# Side-chain requirements for a nanobody against a DUF5615 domain

The site on this DUF5615 domain-containing protein from Chlorobiaceae poses a mixed chemical problem. A helix and a neighbouring strand present nonpolar proline and isoleucine side chains among charged glutamates and arginines, so a binder must cover the former without burying the latter unpaired.

Target sequence: MEQTPLRPLGEVMAMIEALGHEVTYAYDDLVFINHNDFLLQFDAAEPNALALFFNTECNAAEADHVAARMIPEGIEKGLIIRRKGTYTMTEAESDNLQITFNP

Starting nanobody sequence: EVQLVESGGGLVQPGGSLTLSCAASGFTDNNGGAAWYRQAPGKKRELVAGINAKGRPPYMDSVKGRFTISRDNAKNSVYLQMNSLRAEDTAVYYCAAYERSGISFTTYWGQGTLVTVSS

Predicted complex (target, then binder):
Amino acid sequence: MEQTPLRPLGEVMAMIEALGHEVTYAYDDLVFINHNDFLLQFDAAEPNALALFFNTECNAAEADHVAARMIPEGIEKGLIIRRKGTYTMTEAESDNLQITFNP
Amino acid sequence: EVQLVESGGGLVQPGGSLTLSCAASGFTDNNGGAAWYRQAPGKKRELVAGINAKGRPPYMDSVKGRFTISRDNAKNSVYLQMNSLRAEDTAVYYCAAYERSGISFTTYWGQGTLVTVSS
Repeated sequence: MEQTPLRPLGEVMAMIEALGHEVTYAYDDLVFINHNDFLLQFDAAEPNALALFFNTECNAAEADHVAARMIPEGIEKGLIIRRKGTYTMTEAESDNLQITFNP
Repeated sequence: EVQLVESGGGLVQPGGSLTLSCAASGFTDNNGGAAWYRQAPGKKRELVAGINAKGRPPYMDSVKGRFTISRDNAKNSVYLQMNSLRAEDTAVYYCAAYERSGISFTTYWGQGTLVTVSS
């Protein structure tokens, strides 16, 4: 039985740690960093590619700085990080959180 | 000092192919990798493909696998093979090289080479 990992979460965590940030939660195809500052979404087709989204409340200069460091660190670890846009997180019914992506 | 010079851009018909080249010089230390970016009119610059210092591509670009990055360390060059070109691929293509400095990177950019895909 083949145990090929579909998504390299370990490499993603190593990349985030090398950047001095913290993965605070991972669920399905999403990886949340520094609580709700930014997130990564695994690409559906390419397991080593991730889309980078920043919370709309994130400081724009800080977001630019994070992206500029994350992309080359990802390449070093065999990951392709593409900055795609922003997201908002809102409460939905029954205290569920909803994430809306703005590409 | 550090220079990246892109070449190979031009006008090509849809469905065609094009190879971009990026010649590098002036690096003093280990390279953190290289990448190709593109910027279409009115859009932000976007990463197309990347390759680490060991020459392994971290991924093949796009849902359709049309672009392939490679490098030739003997020539200090990085290449982007672009196949099955489409109008939406029209952009200025930039080579980037990364040089690690502690926990950070210095990013060096080329001047860009224009690719136009048009009938």

All structures and outcomes here are computed predictions, not measurements. Numbering is sequential along each chain and follows no antibody scheme. Every substitution is made in the binder, on the best design so far, called the parent.

## 1. Y59L

Binder Y59, in CDR2, only grazes target E46 and I80. Y59L makes predicted binding about the same, and the parent is kept. Leucine settles against target N48, apparently trading one peripheral contact for another.

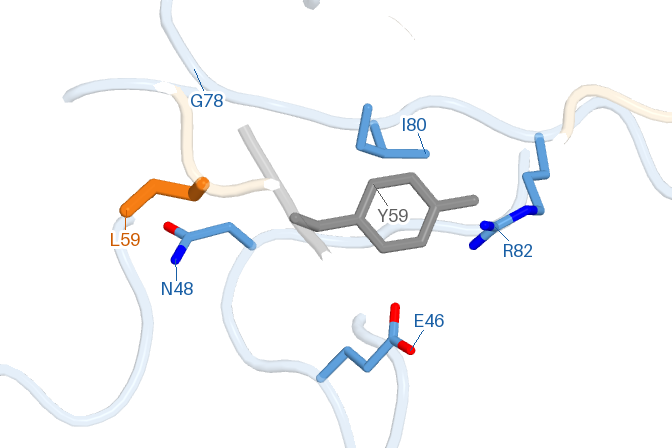
Y59L near target E46, N48 and I80, with the old side chain gray, the new one orange and target residues blue. Each close-up shows one of several predicted models, with close polar atoms joined by dashes; a bond that most other predictions lack is treated as absent in the text.

## 2. Y98V

Binder Y98, in CDR3, lies against P72 and I75 of the target helix. After Y98V, the binder is predicted to hold on far more loosely than the parent does. No reliable pose emerges, but valine is probably too short to replace the ring over this nonpolar patch.

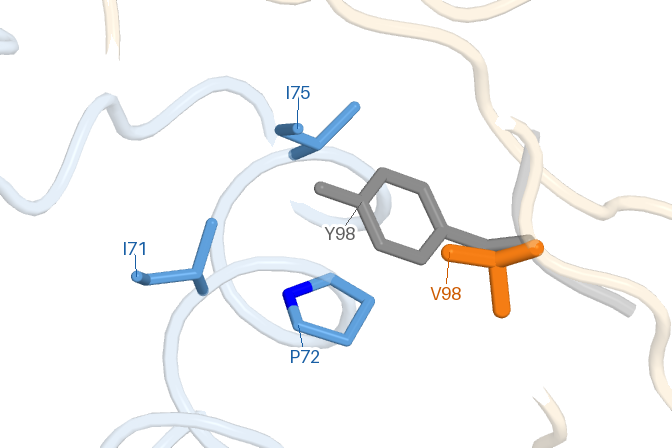
Y98V overlaid on the parent's pose, near target P72 and I75.

## 3. P58V

Binder P58, in CDR2, rests on target G78 and I80. Variant P58V behaves as an improved binder in the prediction and becomes the parent. Valine keeps both contacts, while binder G33 and D61 gain backbone hydrogen bonds to target E76 and E46, respectively. Removing proline's constraint may let the backbone seat better.

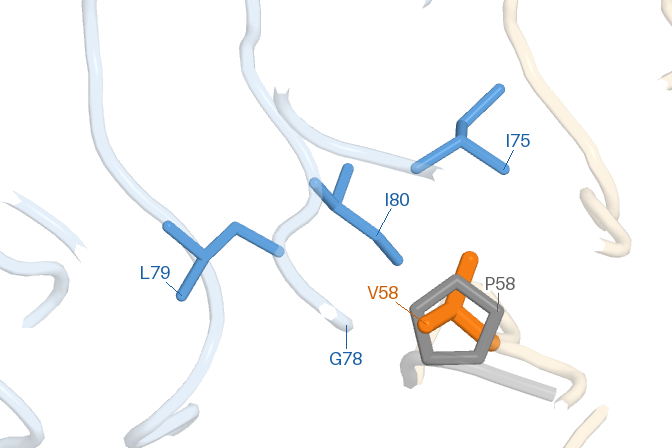
P58V beside target I75, G78 and I80.

## 4. G50L and V58I

Binder G50, in CDR2, brushes target I75, and binder V58 covers target G78 and I80. For the G50L/V58I variant, the computed strength of binding shrinks sharply. The complex cannot be modelled with confidence. Both substitutions add bulk, and either could crowd the interface.

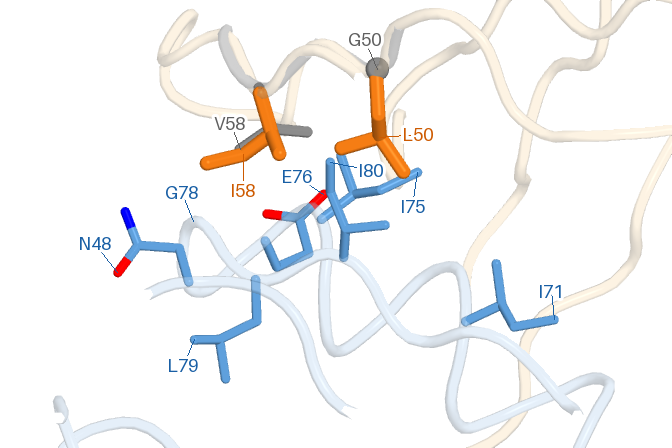
G50L and V58I overlaid on the parent's pose, near target I75, G78 and I80.

## 5. F105Y

Binder F105, in CDR3, sits against target P72 and E73. The prediction for F105Y is a probable improvement, and it joins V58 in the parent. Tyrosine keeps those contacts, reaches target R69 and hydrogen bonds to E73, so its hydroxyl likely suits the charged rim of the patch. Binder V58 also gains contact with target I75, and binder I103 a backbone hydrogen bond to target R69.

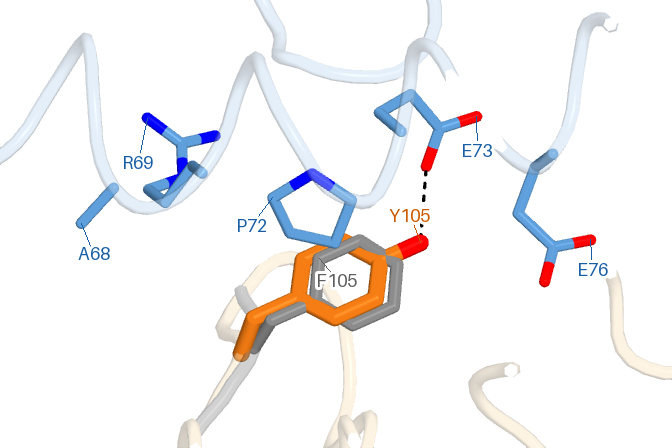
F105Y beside target R69, P72 and E73.

## 6. G50P

Binder G50 has only glancing contact with target I75. G50P makes predicted binding far weaker. There is no dependable pose to inspect, but proline may both take up scarce space and distort the backbone.

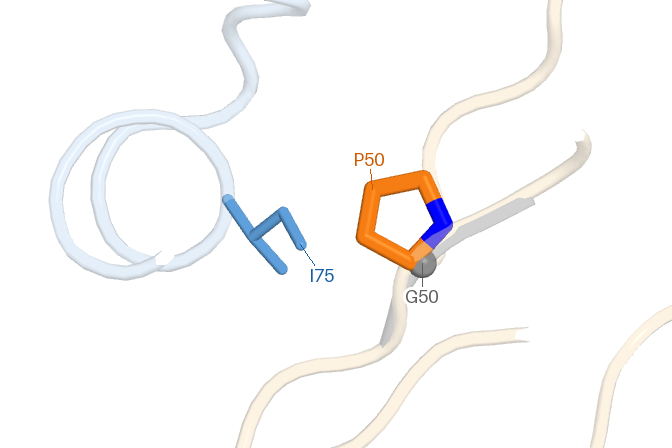
G50P overlaid on the parent's pose, near target I75.

## 7. G50N

G50N puts a polar amide on the same glycine next to target I75. The binder is then expected to hold on much more loosely than the parent does. Its placement is again uncertain. Since asparagine lacks proline's rigidity, size or the loss of glycine's flexibility seems the common cause.

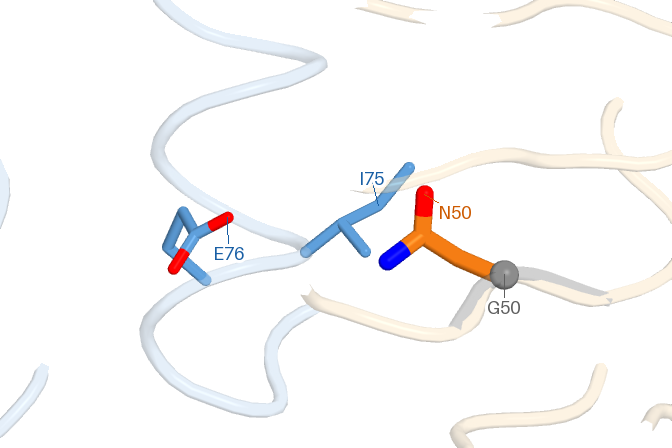
G50N overlaid on the parent's pose, near target I75 and E76.

## 8. G32I

Binder G32, in CDR1, skims target E76. Variant G32I is modelled as a severely compromised binder. Isoleucine reaches target P72, but binder N52 leaves target I75, and binder A53 and I103 lose their backbone hydrogen bonds to target E76 and R69. The new side chain may displace the neighbouring loops.

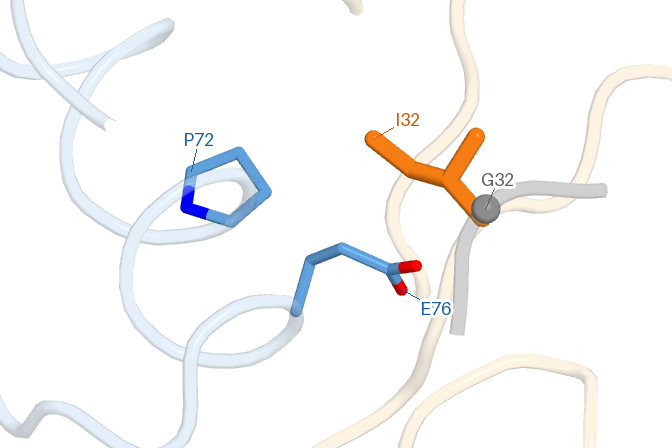
G32I beside target P72 and E76.

## 9. N52R

Binder N52, in CDR2, contacts target I75 and E76 and hydrogen bonds to the E76 backbone. For the N52R variant, the predicted strength of binding shrinks. Arginine touches the same two residues and bonds to both of their backbones, so the contacts do not explain the decline.

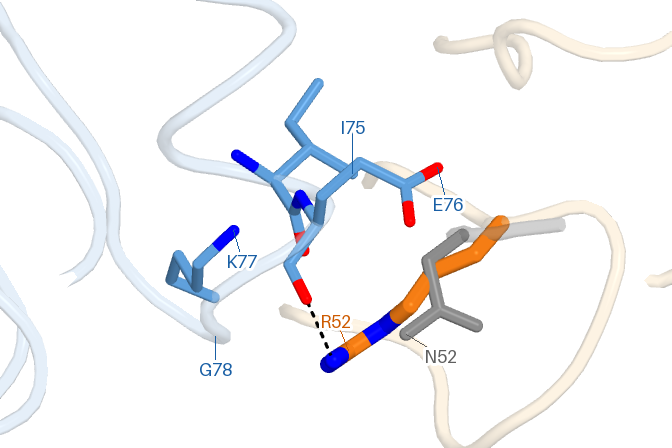
N52R beside target I75, E76 and K77.

## 10. Y105N

Binder Y105 spans target R69, P72 and E73, hydrogen bonding to the last. Y105N is predicted to be a large impairment. Asparagine scarcely reaches R69 and P72, while binder N52 loses target I75 and binder A53 its bond to target E76. A small polar group apparently cannot stand in for the aromatic ring.

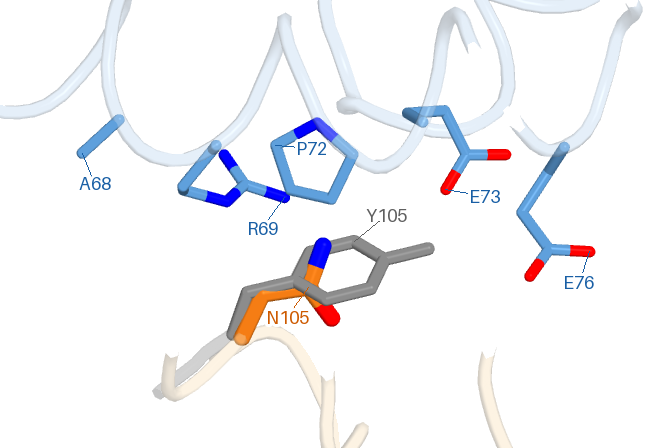
Y105N beside target R69, P72 and E73.

## 11. G50S

G50S adds a small side chain where binder G50 grazes target I75. It makes computed binding far weaker. Serine now presses on I75, but binder L47 and V58 both lose their contact with it, and binder R56 gains a hydrogen bond to the target K77 backbone. Even serine may act as a wedge, holding better nonpolar partners away.

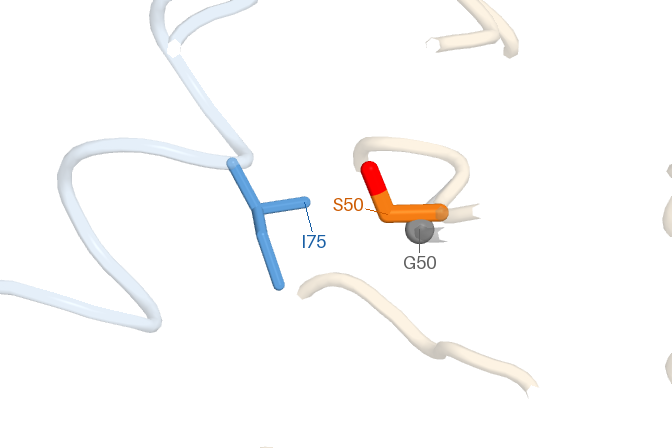
G50S beside target I75.

## 12. G32Y and I103D

Binder G32 lightly touches target E76, and binder I103, in CDR3, bonds through its backbone to target R69. After G32Y and I103D, the modelled binder holds on more loosely than the parent does. Tyrosine finds no consistent partner, and aspartate hardly meets R69 despite their opposite charges. Binder N52 and A53 also lose hydrogen bonds to target E76. Either substitution could be responsible.

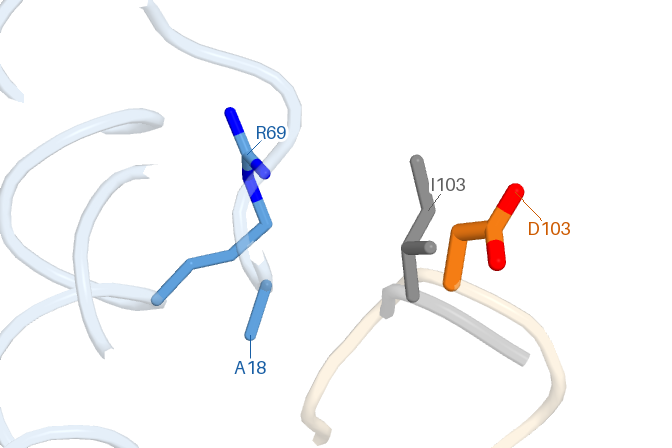
I103D beside target A18 and R69.

## 13. N52Y and Y105K

Binder N52 meets target I75 and E76, while binder Y105 covers target R69, P72 and E73. Variant N52Y/Y105K behaves as a badly compromised binder in the prediction. No trustworthy pose results. Bulk at position 52 and loss of the ring at 105 each have unfavorable precedents, so both may contribute.

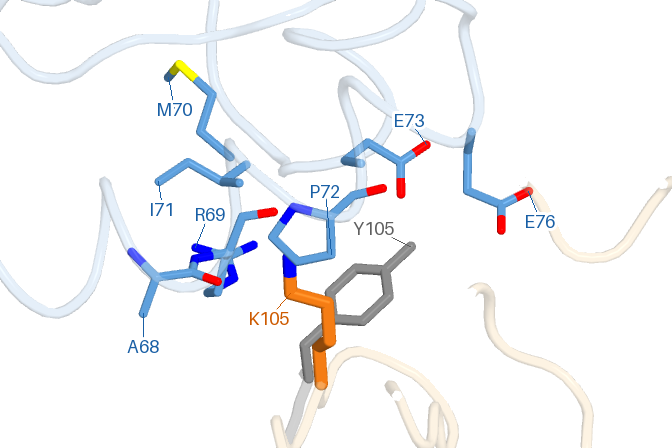
Y105K overlaid on the parent's pose, near target R69, P72 and E73.

## 14. I103S and Y105N

Binder I103 and Y105 both engage target R69, and the tyrosine also covers target P72 and E73. For the I103S/Y105N variant, the expected strength of binding shrinks greatly. Serine keeps the backbone bond to R69, but asparagine rests on R69 alone. Binder N52 and A53 lose the same contacts as with Y105N by itself, which is probably enough to account for the decline.

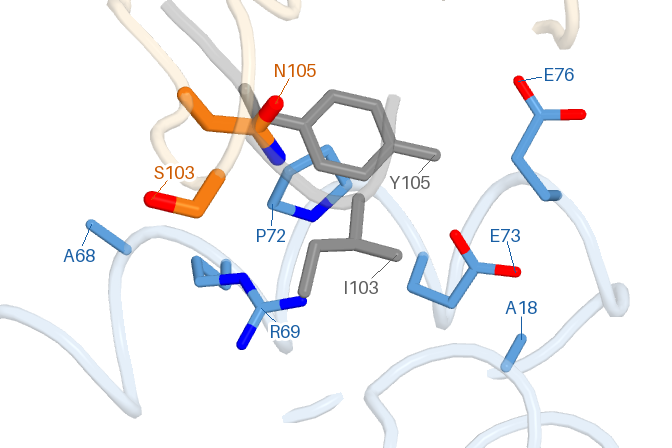
I103S and Y105N beside target R69, P72 and E73.

## 15. N52H and Y98V

Binder N52 and Y98 share target I75 and also touch target E76 and P72, respectively. For N52H with Y98V, the prediction is a severe impairment. The binder has no well-defined placement. Y98V alone does similar damage, so the effect of histidine is unknown.

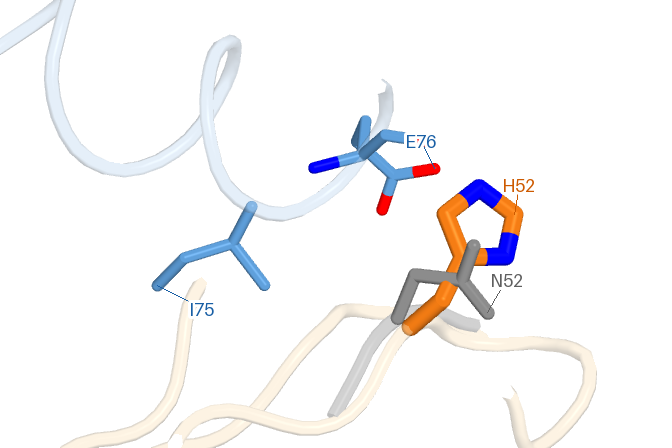
N52H overlaid on the parent's pose, near target I75 and E76.

## 16. G50W and I103S

Binder G50 brushes target I75, and the backbone of binder I103 bonds to target R69. Together, G50W and I103S make predicted binding far weaker. No credible pose is found. Tryptophan is the likelier cause, given that much smaller replacements for G50 also fare poorly, although this variant does not isolate it.

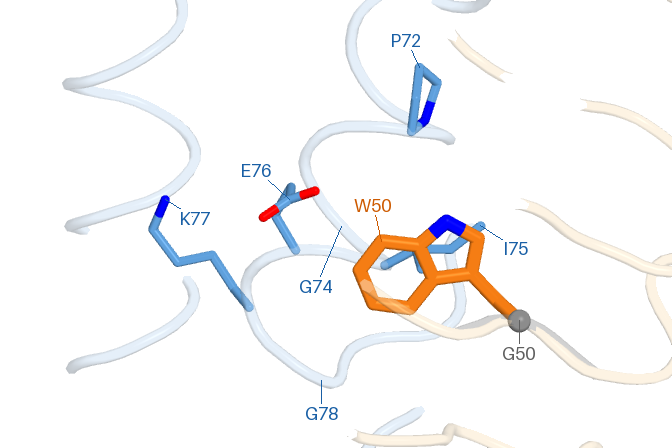
G50W overlaid on the parent's pose, near target I75, E76 and G78.

## 17. G33I and S104E

Binder G33, in CDR1, skims target E76, while binder S104, in CDR3, has no lasting contact with the target. After G33I and S104E, the binder is predicted to hold on more tightly than the parent does, and both are carried forward. Isoleucine lies across target P72, I75 and E76, and glutamate hydrogen bonds to target H65. These gains appear to outweigh the loss of binder N52's contact with I75 and of the hydrogen bonds from binder N52 and A53 to E76. Neither substitution can be credited alone.

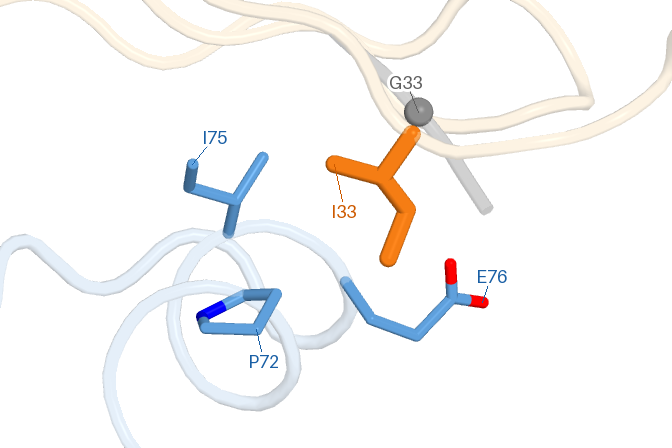
G33I beside target P72, I75 and E76.

## 18. Y59M and Y98L

In the new parent, binder Y59 grazes target N48 and I80, and binder Y98 rests on target P72. Variant Y59M/Y98L is computed to be a greatly compromised binder. Methionine still brushes I80 and leucine still meets P72, so the contacts explain little. The earlier tolerance of Y59L and sensitivity to Y98V suggest that losing the ring at 98 matters more.

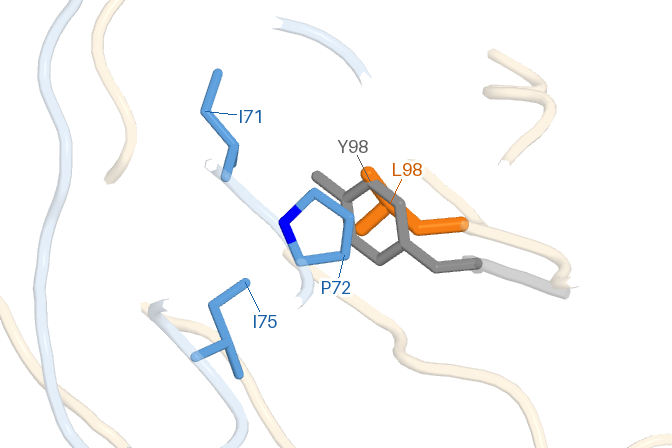
Y98L beside target I71, P72 and I75.

## The final design and what the target favors

The best design is variant 17, which carries G33I, P58V, S104E and F105Y. It has a confidently modelled interface and is predicted to bind far better than the starting nanobody.

Final sequence: EVQLVESGGGLVQPGGSLTLSCAASGFTDNNGIAAWYRQAPGKKRELVAGINAKGRPVYMDSVKGRFTISRDNAKNSVYLQMNSLRAEDTAVYYCAAYERSGIEYTTYWGQGTLVTVSS

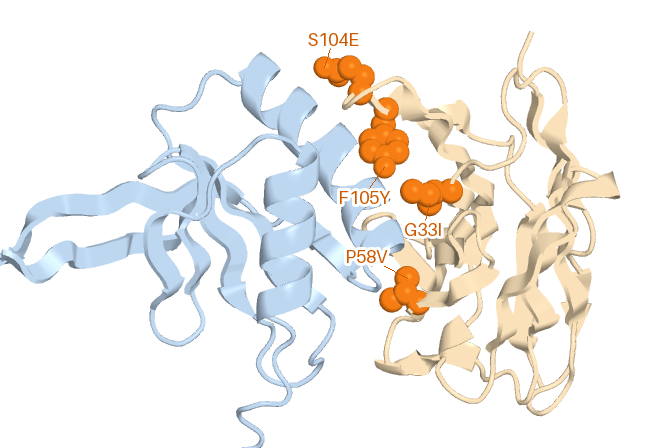
The final complex, with the target pale blue, the binder pale orange and side chains that differ from the start as orange spheres.

The predictions favor nonpolar coverage of target P72, I75 and I80. Binder Y98 and Y105 supply aromatic rings at P72, while L47 and V58 cover I75 and I80, with valine preferred to proline at 58. Polar groups suit the rim, where target E73 takes a hydrogen bond from binder Y105 and a salt bridge from binder R100, and target R69 bonds to the backbone of binder I103. Isoleucine at 33 and glutamate at 104 are favored as a pair, extending the packing along the helix and reaching target H65.

The predictions disfavor replacing binder G50, even with serine, and adding bulk at G32 or N52. They also disfavor giving up the ring at binder position 98 or 105. A new contact is not enough in itself, since G32I and G50S each gain one while the modelled interface as a whole deteriorates.